Antibody variants against a FaeA-like protein

The binder covers a largely helical patch on a FaeA-like protein from Alphaproteobacteria, where tyrosine, proline and histidine rings lie among arginine and glutamine side chains. Structures and outcomes alike come from computation, not measurement, and real binding may differ.

Target sequence: MSRCHQSTSTAAFVSIQSAMAHLERVVLKVLDEYPDGLTVDETCARAEYPRYSLQPRFTALKDRRVIRDTGLRRPNVSGRNAIVWRACHHDRREAQA

The starting design, and initial lead, is an antibody Fv: VH: QVQLQESGPGLVKPSETLSLTCTVSGFDIKSYIGHWVRQAPGKGLEWLGVIDTDGDTYYNTPFTSRLTISVDTSKNQFSLKLSSVTAADTAVYYCAREQSGYFDHWGQGTLVTVSS VL: EIVLTQSPDFQSVTPKEKVTITCRASQSVGKELHWYQQKPDQSPKLLIKHISELVSGIPSRFSGSGSGTDFTLTINSLEAEDAATYYCQQTKESPVTFGQGTKLEIK

Structure prediction before any mutation:
């Protein structure tokens, strides 16, 4: 079970983005725009990056608890079921609404 | 002390397979993306392909039928095989580690000459 | 495939002069434009990443600028040790491509 960062305020989310490596910021920017979540392949298509550039960033972001596994799966380009990832920021926005 | 070192035969006969190994130290190959680049004498840099952290490979278009990149995580190595070589494949071959898009560490390069 | 075209191909330069090398991409590469220096018989060495970020240990006389498709590497006051071939690289799209190189010589 992937968990979000303990501090999920909007200010904390913006601060985390500012401190990140460039490609991690690319991934988060795309996931922020898609609240229902995206697979790695869907994220790469939106960001217009090759899969090998962005795929390792999902592990790093998950380990930092900035993104989480939604429990949903969608087929990737190869046909294998892939994790649908969501930015943790969206969980907090929904709680505030 | 991140280091990469290419090794393999310096002379390969036409139509045979060029085989090189990149041995890395100071980091775990499982955690980084490895690239192969070559440079014909007096010419520029030509990207050959990449192996990602899942072990998937991506090759430059002219090489898709001849190039195989693989990894041996137990030896901290990744390798290149280029089949059916000709004199046009004579080049210095480099391995490189990618960090956030750019190649921050390169091997010293190894010259491979294709000659009968 | 994104083609990178450098200018000039070759330049002979007096020490202490300012050198400007350009790299033009056939389509936008975002921030995925990097610069390498290669001295004779050596491997390439990363100078600048993501257009303008100077790599630790690289002298401050080197700088990069640009956006989209037009990029510049500047050497503020050329030193003899800067004689080398310089390459731009894009990593926005596969295949990774390099410019054709710019060779600098010292007069």

Residues are numbered sequentially along each chain, not by an antibody scheme. Each step mutates the current lead and is compared with it.

Step 1 makes heavy-chain D52K in CDR-H2, where the aspartate forms a salt bridge with target Arg51 and rests against Tyr52. Computationally, the variant binds far less favorably than the current lead. No reliable pose emerges, but a lysine here would probably be repelled by the arginine that attracts the aspartate.

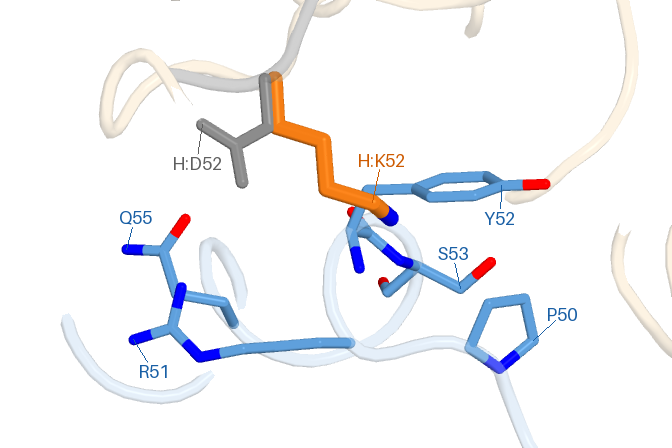
Heavy-chain D52K is overlaid on the earlier pose, with the old side chain gray, the new one orange, and target residues including Arg51 and Tyr52 blue. Here and below, any dashes link polar atoms that lie close in one sampled model; some don't hold up in repeat predictions, and the text doesn't count them.

Step 2, heavy-chain T53Y, replaces a CDR-H2 threonine that hydrogen-bonds to target Gln55. Predicted affinity is essentially neither gained nor lost, so threonine stays. The tyrosine bonds to Gln55 through backbone and lies against Gln55 and Pro56. Elsewhere, heavy-chain His35 meets target Tyr52, while light-chain Lys92 loses its bond to the backbone of target Ala47. These changes may offset one another.

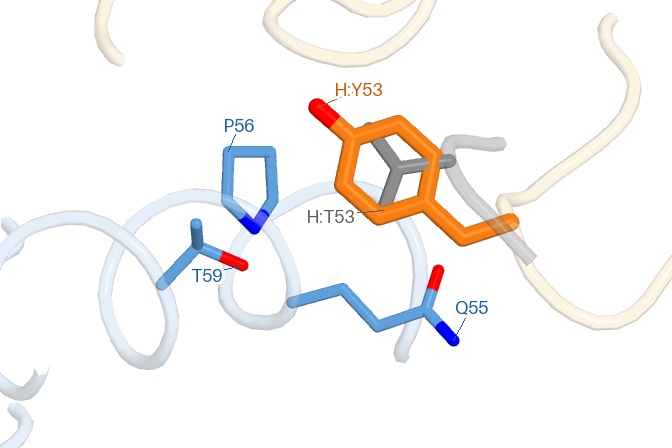
Heavy-chain T53Y is shown with target Gln55, Pro56 and Thr59.

In step 3, heavy-chain D56A removes another CDR-H2 aspartate paired with target Arg51. This binder is predicted to underperform the current lead by a wide margin. Its placement is uncertain, but alanine cannot form the salt bridge, and the neighboring aspartates apparently do not compensate.

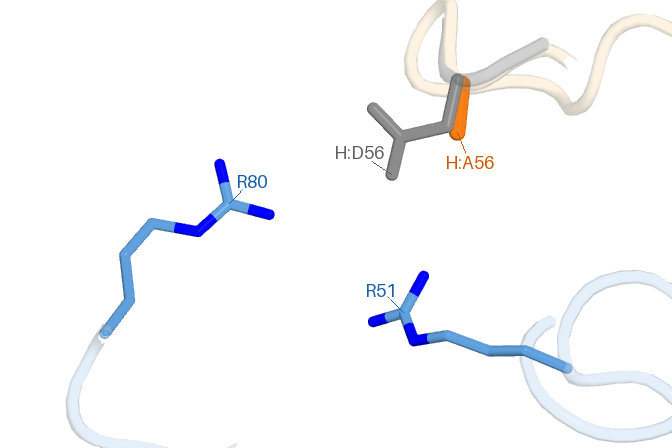
Heavy-chain D56A is overlaid on the earlier pose near target Arg51 and Arg80.

Step 4 introduces light-chain S94R in CDR-L3, where serine only grazes target Pro50 and Tyr52. Computed binding compares very unfavorably with the current lead. The new contacts cannot be assigned with confidence, though a long, charged side chain may fit poorly beside these rings.

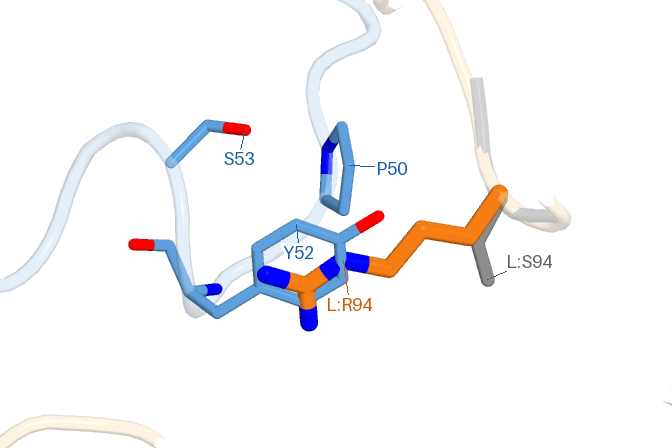
Light-chain S94R is overlaid on the earlier pose near target Pro50, Tyr52 and Ser53.

Step 5, light-chain E32V, changes a CDR-L1 glutamate that hydrogen-bonds to target His22 and Tyr49 and also leans on that tyrosine. As a result, much predicted affinity is lost. The complex has no dependable pose, plausibly because valine is shorter and its side chain cannot hydrogen-bond.

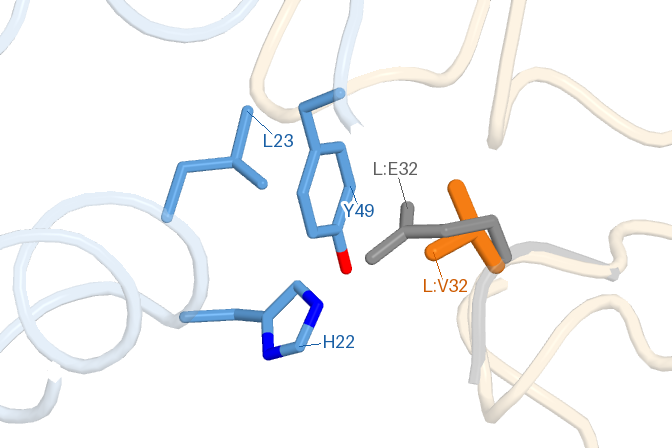
Light-chain E32V is overlaid on the earlier pose near target His22, Leu23 and Tyr49.

Step 6 makes light-chain S94N, again replacing the serine that brushes target Pro50 and Tyr52. The variant is expected to fall far short of the current lead, and its binding geometry is unresolved. Since neutral asparagine shares arginine's outcome, size is a likelier cause than charge.

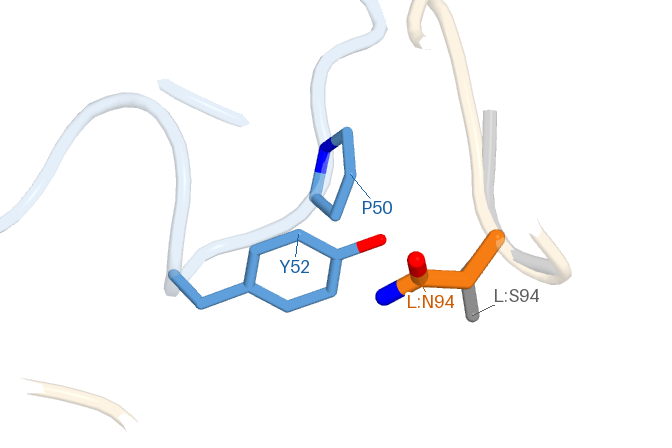
Light-chain S94N is overlaid on the earlier pose near target Pro50 and Tyr52.

In step 7, heavy-chain G101A adds a methyl group to a CDR-H3 glycine in marginal contact with target Leu23. Modelled binding is far less favorable than for the current lead, with no trustworthy pose. The glycine's faint contact does not explain this. The loop may need a backbone conformation that glycine allows, or may lack room for a side chain.

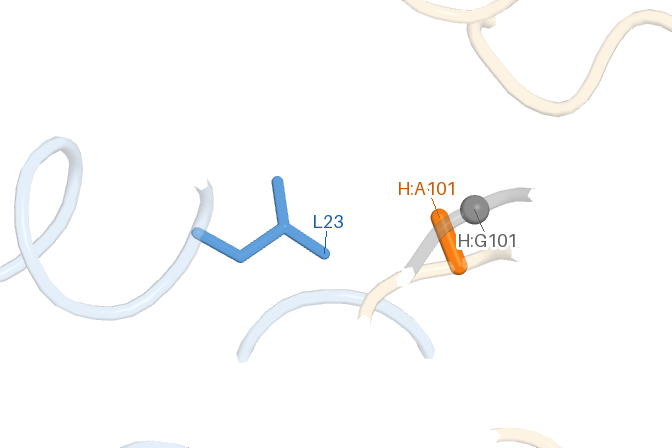
Heavy-chain G101A is shown beside target Leu23.

Step 8, light-chain E93A, shortens a CDR-L3 glutamate that scarcely reaches target Pro50. Predicted affinity is gained, and the variant becomes the current lead. Alanine touches Pro50 just as lightly, so the contacts offer no explanation. One possibility is that removing a negative charge eases repulsion from nearby target Glu48.

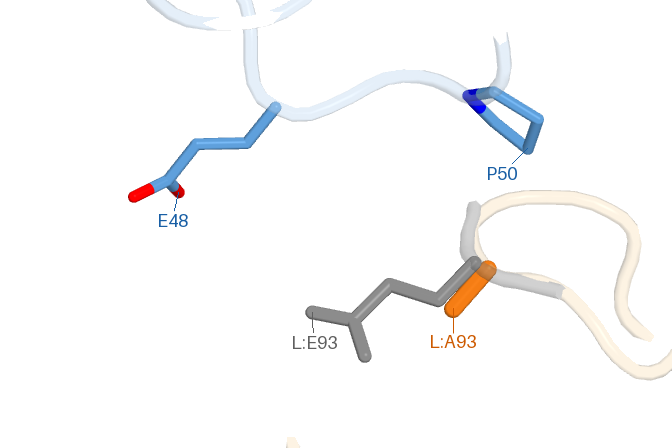
Light-chain E93A is shown with target Glu48 and Pro50.

Step 9 introduces heavy-chain I33F in CDR-H1, where isoleucine sits against target Tyr52 and Pro56. This binder is predicted to greatly underperform the current lead and cannot be placed reliably. The larger, rigid phenyl ring probably crowds the target helix.

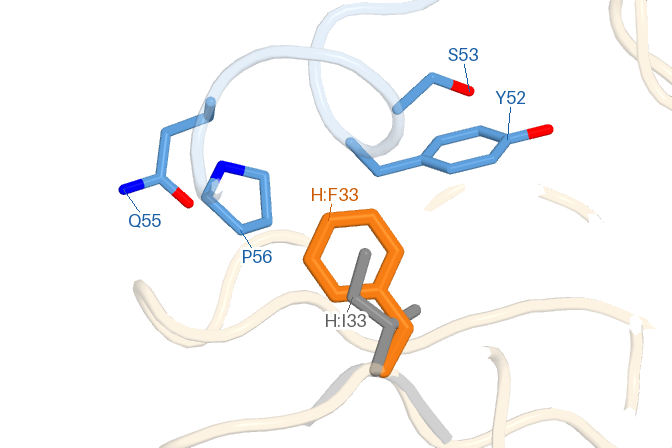
Heavy-chain I33F is overlaid on the earlier pose near target Tyr52, Gln55 and Pro56.

Step 10, heavy-chain D54T, replaces a CDR-H2 aspartate that forms a salt bridge with target Arg51. Computationally, the variant binds comparably to the current lead, and it is not kept. The new threonine only skims target Gln55, heavy-chain Thr53 loses its hydrogen bond to that residue, and light-chain Ser94 loses the packing it has in the lead against target Tyr52. This salt bridge seems dispensable, perhaps because heavy-chain Asp56 still pairs with the arginine.

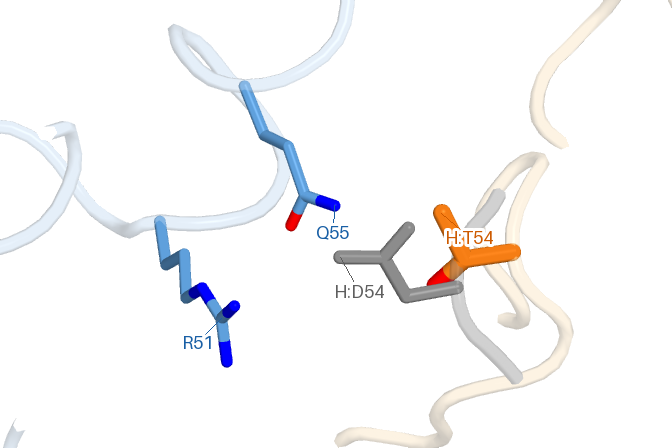
Heavy-chain D54T is shown with target Arg51 and Gln55.

In step 11, heavy-chain S100D changes a CDR-H3 serine that lightly touches target Leu23 and Arg57. The result is a large gain in predicted affinity, and the mutation joins light-chain E93A in the current lead. The aspartate nestles against target Ala21 and His22 and hydrogen-bonds to the backbone of His22 and Leu23. Backbone NH groups at the start of a helix often lack partners, and the carboxylate likely caps them.

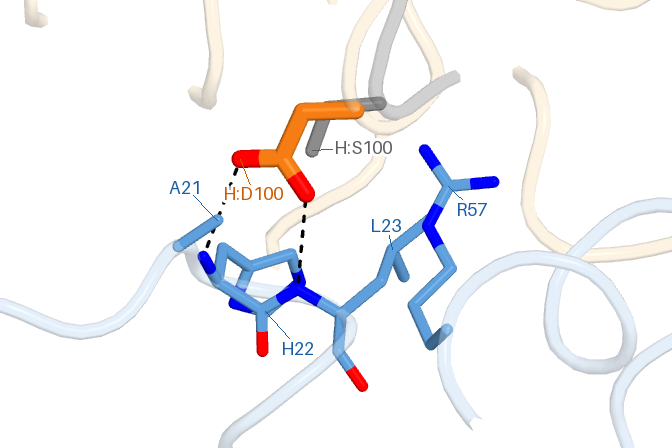
Heavy-chain S100D is shown with target Ala21, His22, Leu23 and Arg57.

Step 12, light-chain A93K, replaces the alanine that grazes target Pro50. This binder roughly matches the current lead in predicted binding, and alanine stays. Lysine makes only glancing contact with target Glu48 and Pro50 and forms no salt bridge, suggesting that a positive charge adds little once the glutamate is gone.

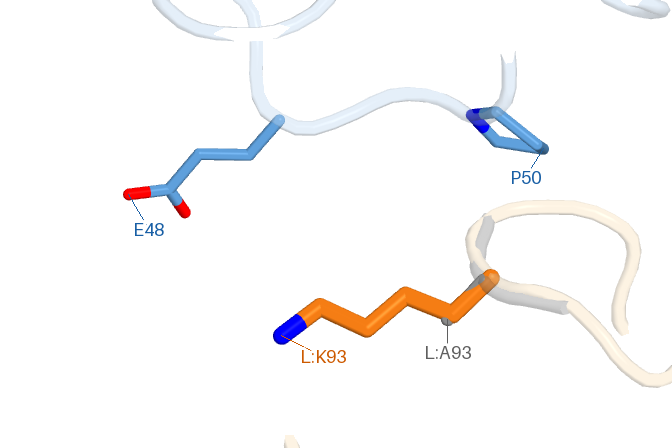
Light-chain A93K is shown with target Glu48 and Pro50.

Step 13 makes light-chain E32Y, exchanging the glutamate that hydrogen-bonds to target His22 and Tyr49 and packs against the latter. Computed binding is far less favorable than for the current lead, and no credible pose is found. Tyrosine can hydrogen-bond but is bulky and neutral. Taken with the valine result, this suggests that the site needs the reach and chemistry of glutamate.

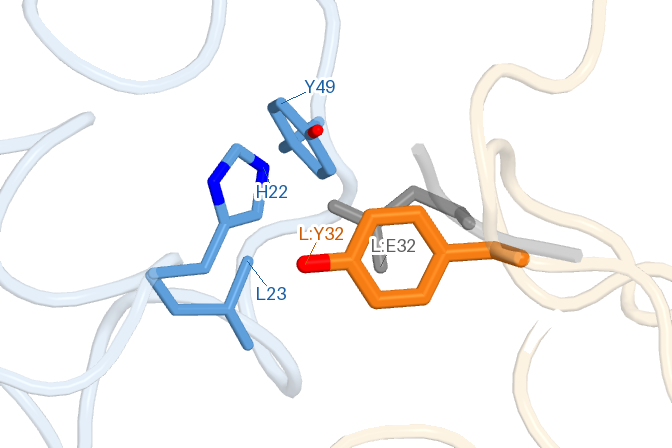
Light-chain E32Y is shown with target His22, Leu23 and Tyr49.

Step 14, heavy-chain I33N, replaces the isoleucine that now rests on target Pro56. Predicted affinity is gained, and the mutation is carried into the current lead. Asparagine trades that packing for a hydrogen bond to the backbone of target Tyr52. Given the phenylalanine result, the position appears to suit a compact polar group better than added hydrophobic bulk.

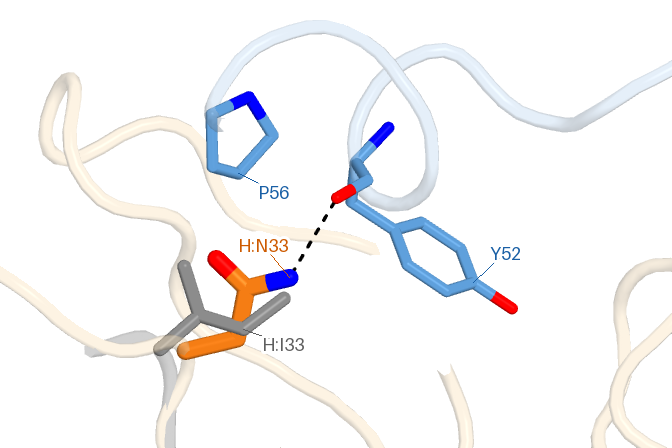
Heavy-chain I33N is shown with target Tyr52 and Pro56.

Step 15 repeats light-chain A93K on this updated lead, where alanine still only brushes target Pro50. The variant is expected to bind about as well as the current lead and is not kept. Lysine again stays at the fringe of target Glu48 and Pro50. Light-chain Lys92 gains a hydrogen bond to the backbone of target Ala47, with no evident benefit.

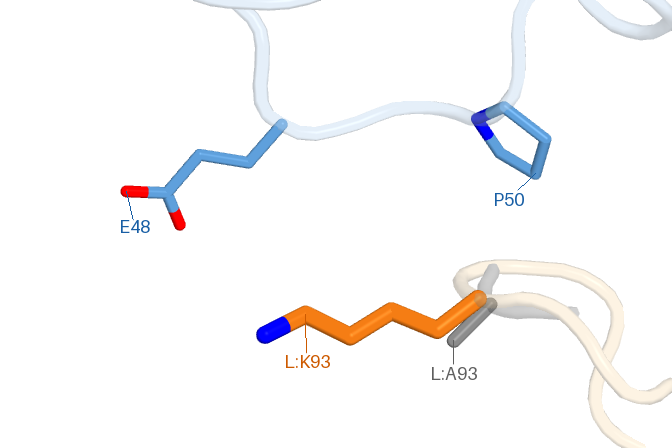
Light-chain A93K is drawn beside target Glu48 and Pro50.

In step 16, heavy-chain T53I replaces the threonine that hydrogen-bonds to target Gln55 and now also lies against Pro56. Computationally, the variant binds less favorably than the current lead, so threonine stays. Isoleucine contacts both target residues but makes no hydrogen bond. Since the tolerated tyrosine keeps a bond to Gln55, losing that link is the likely cost.

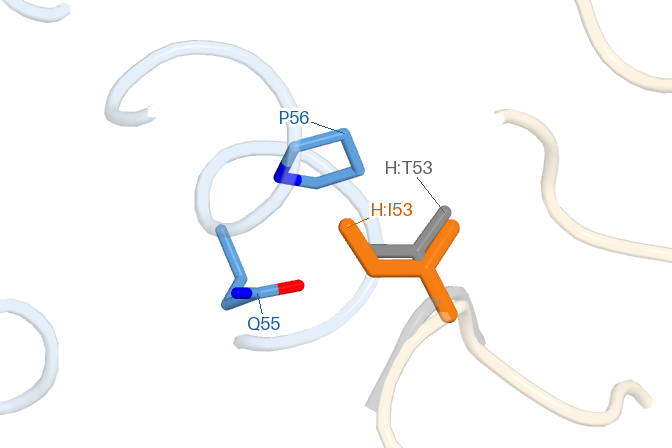
Heavy-chain T53I is shown with target Gln55 and Pro56.

The best design in the series is that of step 14, combining heavy-chain I33N/S100D with light-chain E93A. It is predicted to bind far better than the starting design, and its interface is modelled with confidence.

Final sequence: VH: QVQLQESGPGLVKPSETLSLTCTVSGFDIKSYNGHWVRQAPGKGLEWLGVIDTDGDTYYNTPFTSRLTISVDTSKNQFSLKLSSVTAADTAVYYCAREQDGYFDHWGQGTLVTVSS VL: EIVLTQSPDFQSVTPKEKVTITCRASQSVGKELHWYQQKPDQSPKLLIKHISELVSGIPSRFSGSGSGTDFTLTINSLEAEDAATYYCQQTKASPVTFGQGTKLEIK

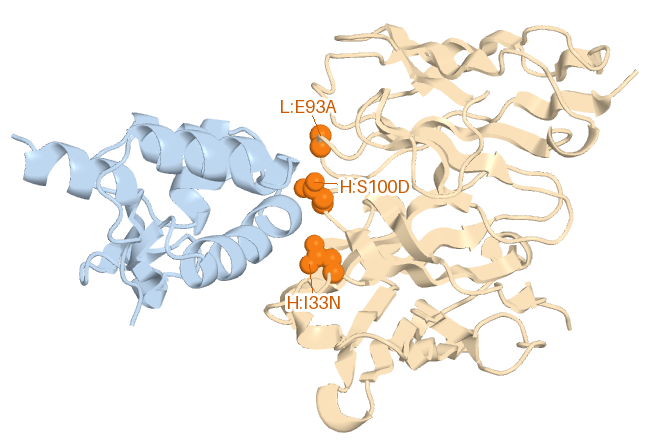
The final complex is shown with the target pale blue, the binder pale orange, and the side chains of heavy-chain I33N/S100D and light-chain E93A as orange spheres.

Against this target, the predictions favor well-placed carboxylates. Heavy-chain Asp100 engages the backbone of target His22 and Leu23, light-chain Glu32 bonds to target His22 and Tyr49, and heavy-chain Asp56 pairs with target Arg51. Heavy-chain Asp54 also pairs with that arginine but can give way to threonine. Heavy-chain Asp52 is strongly preferred to lysine, although in the final design it has no salt bridge and instead joins heavy-chain Val50 and Tyr58 around target Tyr52.

The predictions also favor a compact polar residue at heavy-chain 33 to reach the backbone of target Tyr52, and a residue at heavy-chain 53 that preserves a hydrogen bond to target Gln55. At light-chain 93, alanine is preferred to glutamate, and lysine serves about as well as alanine. The changes to avoid are a positive charge at heavy-chain 52, loss of the acid at heavy-chain 56 or light-chain 32, a bulky ring at heavy-chain 33, and larger side chains in place of heavy-chain Gly101 or light-chain Ser94, where light contact with the target does not appear to mean spare room.